The surface that this nanobody covers on 2-amino-4-hydroxy-6-hydroxymethyldihydropteridine pyrophosphokinase is formed by a short helix near the C-terminus, the loops on either side of it and parts of neighbouring strands. It presents a hydrophobic patch bordered by histidine, arginine and lysine side chains. All structures and effects described here are computed, and none has been confirmed by experiment.

Target sequence: MRCYIGVGSNLGDRQGNIEAAIQGLREAGGIEVTKVSSIYETEPVGGPQQPKYLNGVIAINTELEPRQLLLALQKIENQFGRERSVKNGPRTIDLDILMYGEEEIDEPDLKIPHPRMHEREFVLKPLRDIVQG

Starting nanobody: QVQLVESGGGLVQAGGSLRLSCAASGYTDSIFYVGWYRQAPGKERELVAGIIFILGSIYYADSVKGRFTISRDNAKNTVYLQMNSLKPEDTAVYYCAALGLGPDGGDYWGQGTQVTVSS

This is the structural model for those sequences.
């Protein structure tokens, strides 16, 4: 199943976090990373006092079902929280399912396509890099 | 370059319908995404509906789900927004916007068309 995964980081070594998350996807069972977008820097919502985000989109092929994929992404996210944060540190990486083939899922903790799928800066611009080149 | 021209706006009674058109010209083969946005006086511009061409993914804002339908006619290089069951809060200037692919890829906006829904 072709899927698109959103990746973002606004704390710590943002580029390194994204690269390590991508490697985590490659090492996960049942996931094949086929393409990675350019990485974009975006302003945080709500003011200039927050670190800017780095964002990208990753194309994968997977045999995992949507909820299994969600759990795999959460496992990768949790590894970053434990390995990179001191006690009480914030999360350093976000991984979101943007699309899972043509499926539509609307559950409290799993919404596909992602509610922010059509945001121009965070999703659409990185996504266009990988749908045609 | 891509140029976008909106049409189909106007004055309509609450409960009525309008169909907006977004006609694209220029290097239209490069278009990846078209979104319909609206901006009411004193408010920020908001995404109403969008379509990602190659993926077929369609989005609707919660405020318009079930009332608005976005569609595409490739032969005419036109994207439509069918607006049914219109409410006074739908009153706004409606803009279409496109994202293009490739080295000439850009962020293109139309000039907007006014939709006014009277109670």
């Amino acid at each position: 199943m072709r899927c698109y995964i959103g990746v973002g980081s606004n704390l710590g070594d943002r580029q390194g976090n994204i690269e390590a998350a991508i490697q985590g996807l490659r090492e996960a069972g049942g996931i094949e990373v086929t393409k990675v977008s350019s990485i974009y820097e975006t302003e945080p919502v709500g003011g200039p006092q927050q670190p800017k985000y780095l964002n990208g989109v990753i194309a994968i092929n997977t045999e995992l079902e949507p909820r299994q994929l969600l759990l795999a992404l959460q496992k990768i996210e949790n590894q970053f929280g434990r390995e990179r944060s001191v006690k009480n540190g914030p999360r350093t990486i976000d991984l979101d399912i943007l699309m899972y083939g043509e499926e539509e899922i609307d559950e409290p903790d799993l919404k596909i396509p992602h509610p922010r799928m059509h945001e121009r800066e965070f999703v659409l611009k990185p996504l266009r890099d990988i749908v045609q080149g | 370059q891509v140029q976008l021209v909106e049409s189909g706006g106007g004055l309509v009674q609450a409960g009525g319908s309008l169909r907006l058109s977004c006609a694209a010209s220029g290097y239209t083969d490069s278009i990846f995404y078209v979104g319909w946005y609206r901006q009411a006086p004193g408010k920020e511009r908001e995404l109403v509906a969008g379509i990602i061409f190659i993926l077929g993914s369609i989005y609707y804002a919660d405020s318009v789900k079930g009332r608005f339908t976005i569609s595409r006619d490739n032969a005419k290089n036109t994207v439509y927004l069918q607006m049914n069951s219109l409410k006074p809060e739908d009153t706004a200037v409606y803009y279409c916007a496109a994202l293009g692919l490739g080295p000439d890829g850009g962020d293109y906006w139309g000039q907007g068309t006014q939709v006014t829904v009277s109670s």

Residues are numbered sequentially along each chain. Each candidate adds mutations to the working design, the best sequence so far, and is compared with it.

The first candidate has lysine in place of Leu99 and tyrosine in place of Leu101, both in the binder's CDR3. Leu99 lies against target Arg120, Leu124 and Lys125, while Leu101 touches target Gln132. Predicted binding deteriorates sharply, and the starting design is kept. No reliable binding geometry emerges. A lysine among positive target residues is a plausible cause, although the tyrosine may contribute.

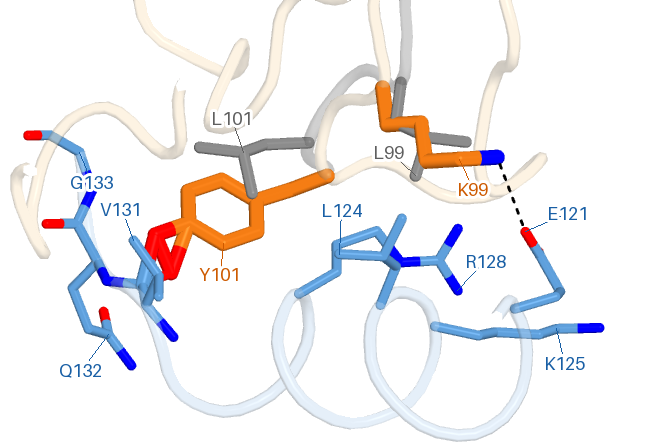
Lysine in place of Leu99 and tyrosine in place of Leu101 near target Leu124, Lys125 and Gln132, with old side chains gray, new ones orange and target residues blue. The close-ups each come from a single predicted structure, whose polar contacts are dashed; the text follows the consensus of the predictions, so the two can differ.

The next carries arginine in place of Phe32 in CDR1 and glutamine in place of Ser57 in CDR2. Phe32 rests on target Leu124, Leu127, Arg128 and Val131; Ser57 touches target Met99 and hydrogen-bonds to His118. Introduced together, these mutations produce a large predicted loss in binding. The complex cannot be modelled with confidence, perhaps because a charge replaces an aromatic ring on the hydrophobic patch.

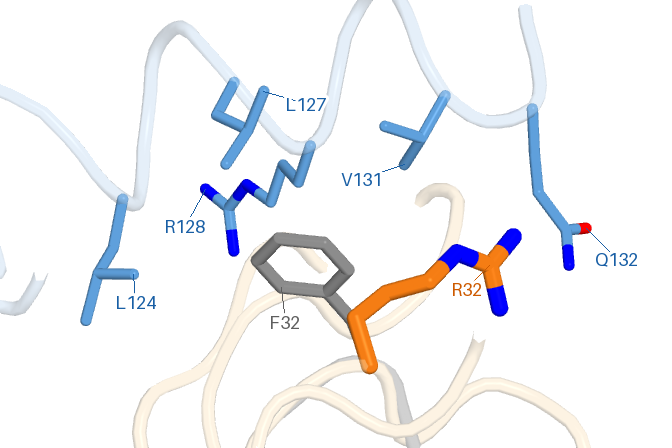
Arginine in place of Phe32, overlaid on the earlier pose beside target Leu124, Leu127, Arg128 and Val131.

Now consider alanine in place of Gly100 and glutamine in place of Gly102 in CDR3. The backbone of Gly100 hydrogen-bonds to target Arg128, whereas Gly102 has no stable contact. With both applied, binding is presumably enhanced, and this becomes the working design. Ala100 keeps its bond, and Gln102 adds a backbone hydrogen bond to target Gln132. Replacing glycines may also steady the loop, but the two contributions cannot be separated.

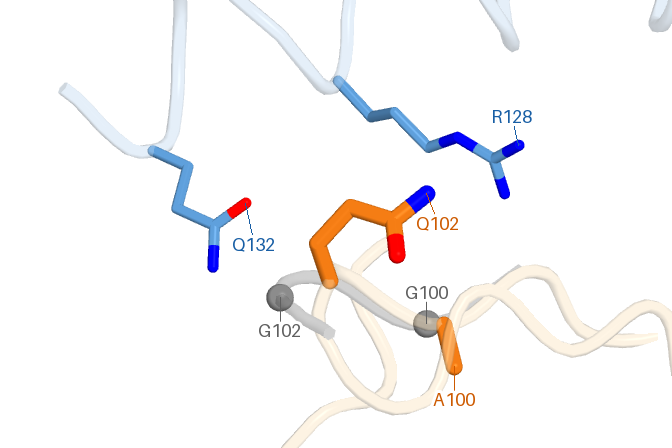
Alanine in place of Gly100 and glutamine in place of Gly102, with target Arg128 and Gln132.

In CDR2, a candidate has histidine in place of Gly50 and asparagine in place of Ile52. Gly50 only grazes target His118, while Ile52 nestles against Met117, His118 and Leu124. Computed binding falls far below that of the working design, with no dependable pose. Histidine may need room that is unavailable, and asparagine is a poor match for nonpolar neighbours.

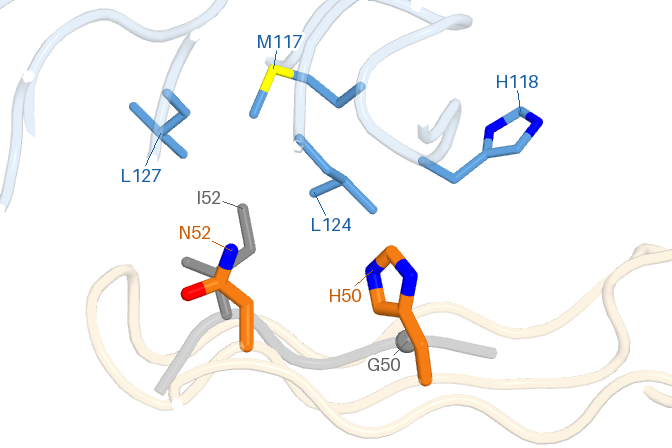
Histidine in place of Gly50 and asparagine in place of Ile52, with target Met117, His118 and Leu124.

Another pairs lysine in place of Gly50 with isoleucine in place of Leu101. The glycine is at the edge of target His118, and the leucine now contacts target Arg128 and Gln132. The pair produces a large loss in predicted binding and leaves the nanobody's placement uncertain. Both larger residues tried at position 50 accompany a steep decline, which suggests limited space, though neither is tested alone.

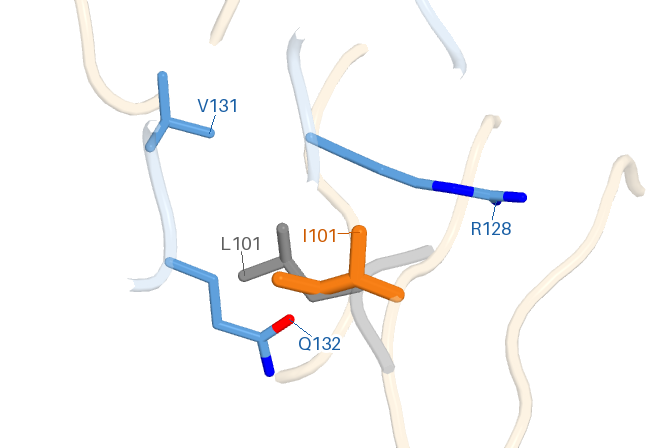
Isoleucine in place of Leu101, overlaid on the earlier pose near target Arg128, Val131 and Gln132.

Next come isoleucine in place of Leu55 and phenylalanine in place of Leu99. In CDR2, Leu55 reaches target Tyr4, Met99, Leu127 and Val131; the binder's Leu99 lies on target Arg120, Leu124 and Lys125. With these applied, binding is expected to be reduced, so the working design stands. Ile55 loses Leu127 and Val131, Phe99 loses Lys125, and the binder's framework Tyr37 gives up its hydrogen bond to Arg120. Shape evidently matters even when both replacements are hydrophobic.

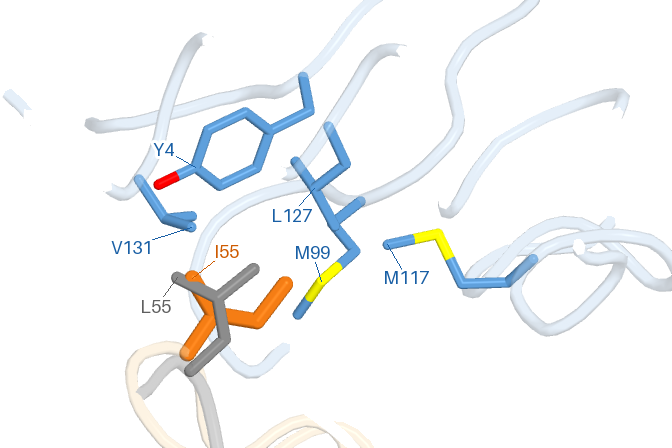
Isoleucine in place of Leu55, with target Tyr4, Met99, Leu127 and Val131.

Take asparagine in place of Ser57 and aspartate in place of Gln102. The serine contacts target Met99 and bonds to His118, and the glutamine makes a backbone bond to target Gln132. Predicted binding holds steady, and neither mutation is adopted. Asn57 reproduces the serine's interactions. Asp102 merely brushes target Arg128, and the backbone bond from the binder's Gly105 to that arginine disappears. Neither this bond nor the one to Gln132 seems indispensable.

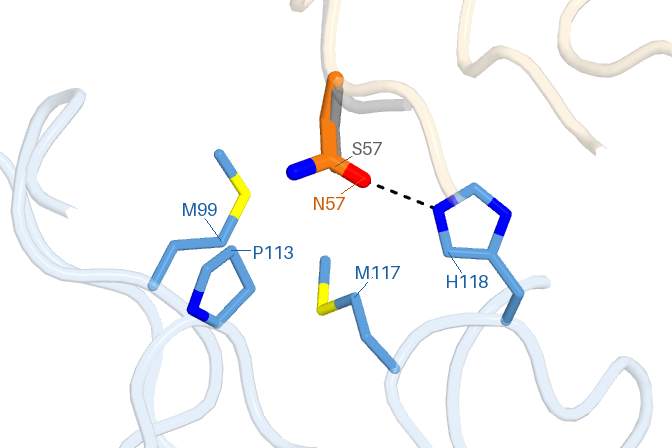
Asparagine in place of Ser57, with target Met99, Pro113, Met117 and His118.

The following candidate has methionine in place of Ile52 and phenylalanine in place of Ile58. Ile52 sits against target Met117, His118 and Leu124, while Ile58 scarcely reaches His118. These produce no net change in computed binding and are set aside. Met52 retains Met117 and reaches Leu127 instead of His118 and Leu124; Phe58 stays peripheral, and the binder's Ala100 loses its bond to target Arg128. A flexible nonpolar residue can apparently find alternative packing at position 52.

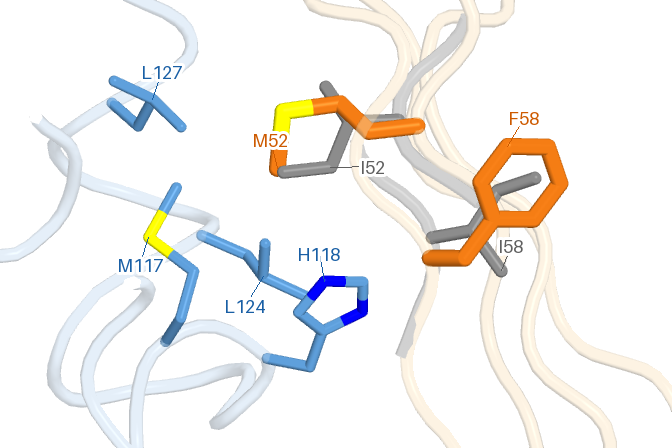
Methionine in place of Ile52 and phenylalanine in place of Ile58, with target Met117, His118, Leu124 and Leu127.

Consider next alanine in place of Tyr33 and threonine in place of Ile58. In CDR1, Tyr33 hydrogen-bonds to target His118 and lies against both it and Leu124; Ile58 has only a marginal contact with His118. With both applied, binding is presumably much reduced, and no credible pose is found. Alanine removes the ring and its hydroxyl, but the loss could equally involve the threonine.

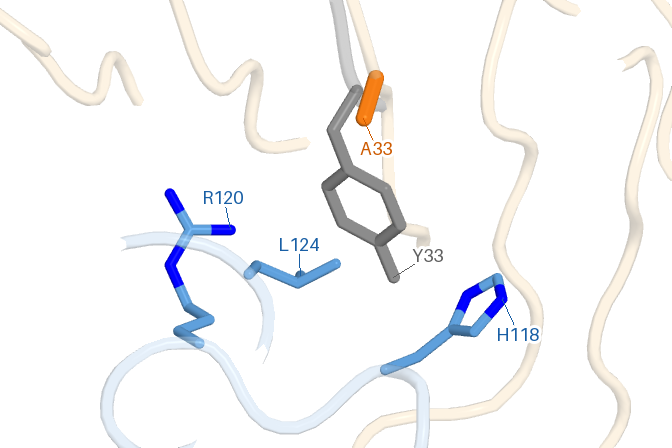
Alanine in place of Tyr33, overlaid on the earlier pose with target His118, Arg120 and Leu124.

Another candidate has serine in place of Tyr33 and glycine in place of Ala100, altering the contacts with target His118 and Leu124 and the residue whose backbone binds Arg128. Modelled binding stays about level, and the working design is unchanged. Gly100 keeps the bond, but Ser33 only skims Leu124. The binder's Ser57 also loses target Met99, and Gln102 its bond to Gln132. The contacts do not explain this tolerance, which cautions against blaming the previous loss simply on the missing ring.

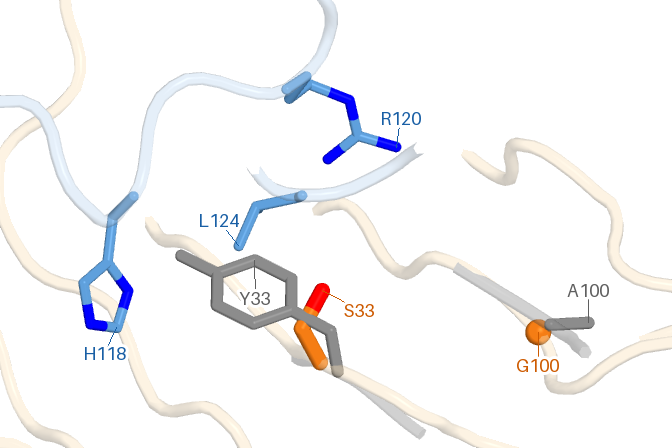
Serine in place of Tyr33 and glycine in place of Ala100, with target His118, Arg120 and Leu124.

Arginine in place of Tyr33 is then combined with glycine in place of Ile51. The tyrosine engages target His118 and Leu124, while the CDR2 isoleucine hardly touches His118. The combination produces a large predicted loss in binding. Arg33 bonds to the His118 backbone and still meets Leu124, and Gly51 remains marginal. However, the binder's Tyr37 and Leu99 both lose target Arg120, and Ile52 loses Leu124. A positive charge near Arg120 may disturb the interface, and glycine may loosen CDR2.

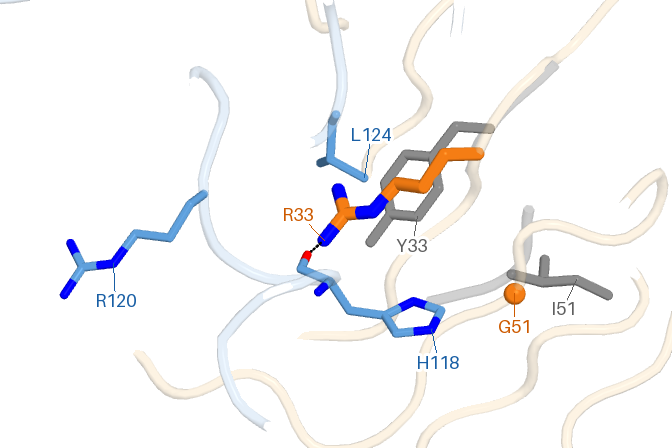
Arginine in place of Tyr33 and glycine in place of Ile51, with target His118, Arg120 and Leu124.

A further candidate has isoleucine in place of Leu55 and asparagine in place of Leu99. The former leucine covers target Tyr4, Met99, Leu127 and Val131, and the latter Arg120, Leu124 and Lys125. With these applied, binding is expected to be greatly reduced, and the pose becomes uncertain. The earlier candidate with Ile55 and Phe99 fares less badly, which suggests that binder position 99 accepts a hydrophobic replacement more readily than a polar one.

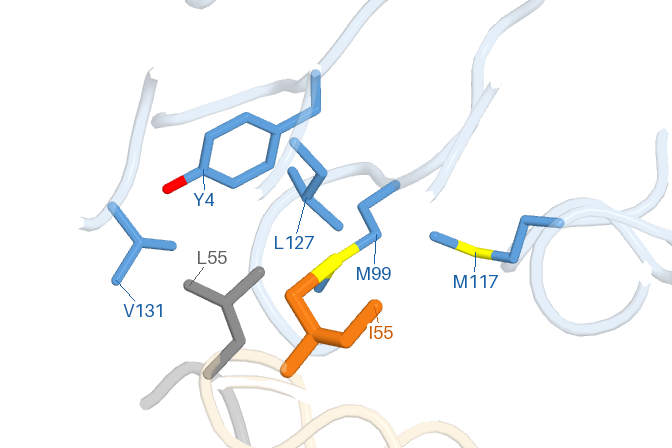
Isoleucine in place of Leu55, with target Tyr4, Met99, Met117, Leu127 and Val131.

Next are leucine in place of Tyr59 in CDR2 and valine in place of Gly106 in CDR3. Tyr59 leans on target His118, and Gly106 makes no lasting contact. Predicted binding deteriorates severely, without a trustworthy pose. Leucine lacks a flat face to offer the histidine, while branched valine may restrict a loop conformation that glycine permits.

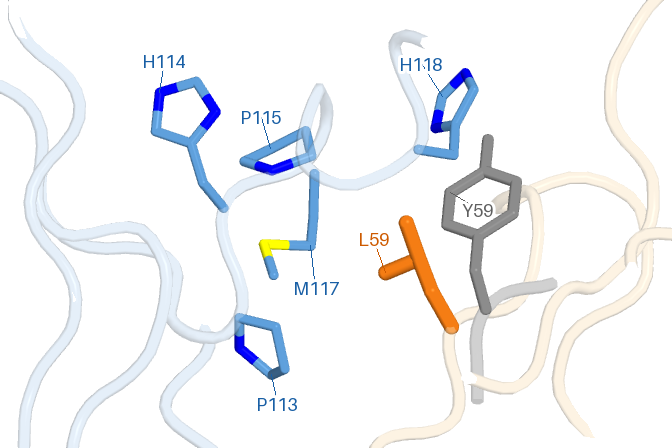
Leucine in place of Tyr59, with target Pro113, Pro115, Met117 and His118.

Asparagine in place of Ser57 returns, now with glutamate in place of Leu101. Ser57 contacts target Met99 and His118, and Leu101 lies against target Arg128 and Gln132. Together they produce a gain in predicted binding, and the candidate becomes the working design. Asn57 keeps the hydrogen bond to His118 but not the Met99 contact, and Glu101 only brushes Arg128. The binder's Leu55 loses target Leu127, and Gln102 its bond to Gln132. These contacts do not explain the gain, although a negative charge may suit the positive surroundings.

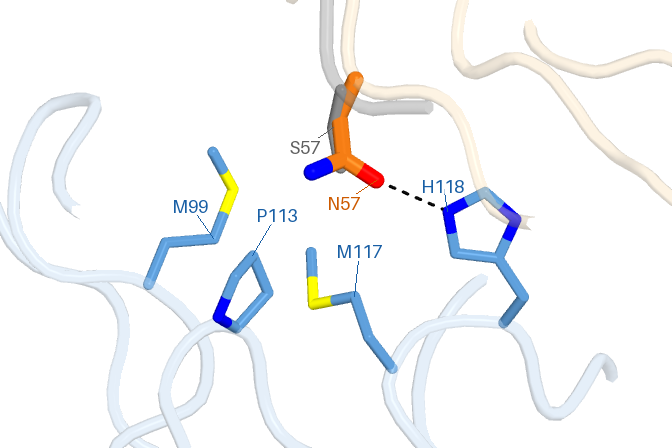
Asparagine in place of Ser57, with target Met99, Pro113, Met117 and His118.

On this background comes arginine in place of Tyr33, with histidine in place of Gly105. Tyr33 engages target His118 and Leu124, and the Gly105 backbone bonds to Arg128. With both applied, binding is presumably much reduced. His105 preserves its bond, and Arg33 again meets Leu124 and the His118 backbone. The binder's Leu55 and Leu99 gain target Leu127 and Arg128 respectively, but Phe32 and Ile52 lose Leu124, and Tyr37 loses Arg120. Similar disruption in both candidates carrying Arg33 points to the arginine as the likely cause.

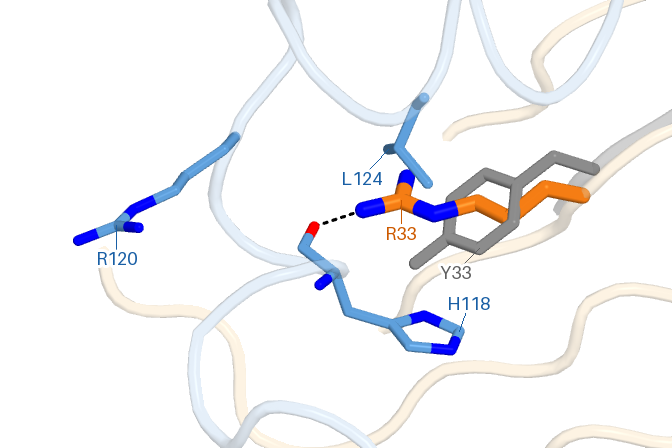
Arginine in place of Tyr33, with target His118, Arg120 and Leu124.

Within CDR3, a candidate has leucine in place of Ala98 and threonine in place of Glu101. The old residues lightly touch target Arg120 and Arg128 respectively. Computed binding holds steady, so the working design remains. Leu98 is still marginal, and Thr101 settles against target Gln132. Position 101 therefore does not appear to require a charge, and a small polar residue may serve as well.

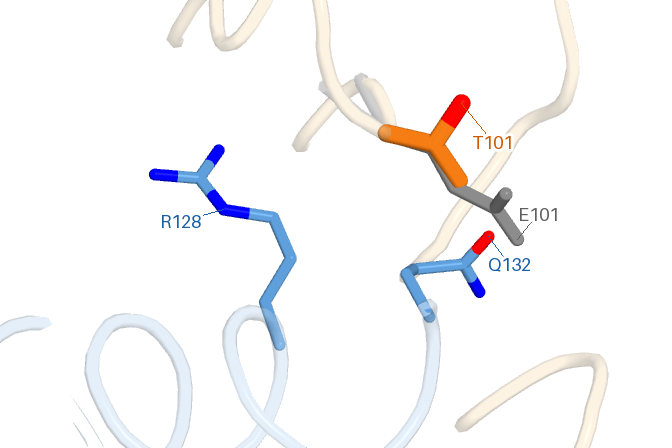
Threonine in place of Glu101, with target Arg128 and Gln132.

Now take isoleucine in place of Tyr59 and isoleucine in place of Asp107. Tyr59 rests on target His118; Asp107, in CDR3, forms salt bridges with target Arg120 and Lys125 despite lying near the like-charged Glu121. The pair produces a large loss in expected binding, with no well-defined pose. Removing the salt bridges is a plausible cause, but both candidates lacking Tyr59 decline steeply, so the ring may matter too.

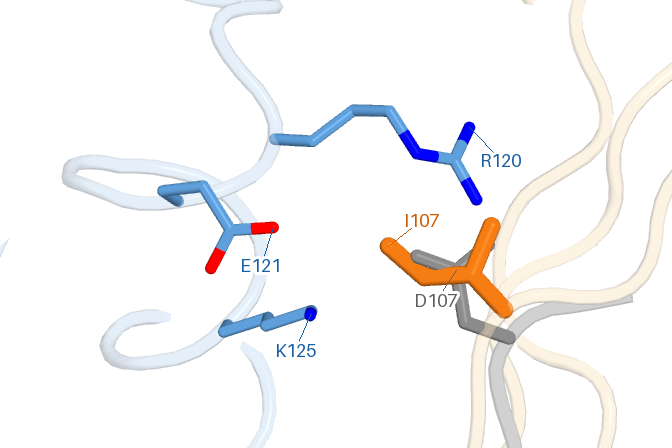
Isoleucine in place of Asp107, overlaid on the earlier pose with target Arg120, Glu121 and Lys125.

The best design overall is the working design carrying Asn57, Ala100, Glu101 and Gln102. It is predicted to bind far better than the starting nanobody, and its modelled interface is moderately confident.

Final nanobody: QVQLVESGGGLVQAGGSLRLSCAASGYTDSIFYVGWYRQAPGKERELVAGIIFILGNIYYADSVKGRFTISRDNAKNTVYLQMNSLKPEDTAVYYCAALAEQPDGGDYWGQGTQVTVSS

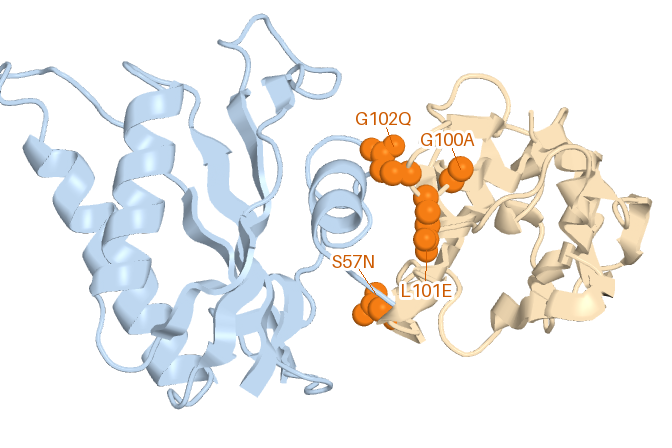
The whole final complex, with the target pale blue, the binder pale orange and side chains that differ from the start as orange spheres.

For this target, the predictions favor a hydrophobic centre with polar partners around it. The binder's Phe32, Ile52, Ile54, Leu55 and Leu99 cover the patch around target Leu124, Leu127 and Val131, with methionine tolerated at position 52. Target His118 is well served by the binder's Tyr33 and Tyr59 and by serine or asparagine at position 57, although serine can stand in at position 33 in one background. Target Arg120 and Lys125 are matched by the binder's Asp107, with Tyr37 and Trp109 also engaging Arg120. Target Arg128 takes backbone hydrogen bonds from binder positions 100 and 105, and nearby position 101 does well with glutamate or threonine.

The predictions disfavor positive charge at binder positions 32, 33 and 99, polar replacements for Ile52 or Leu99, bulky residues at the glycines in positions 50 and 106, and removal of Tyr59 or Asp107. Because every candidate carries paired mutations, these preferences remain inferences, firmest where the same pattern recurs with different partners.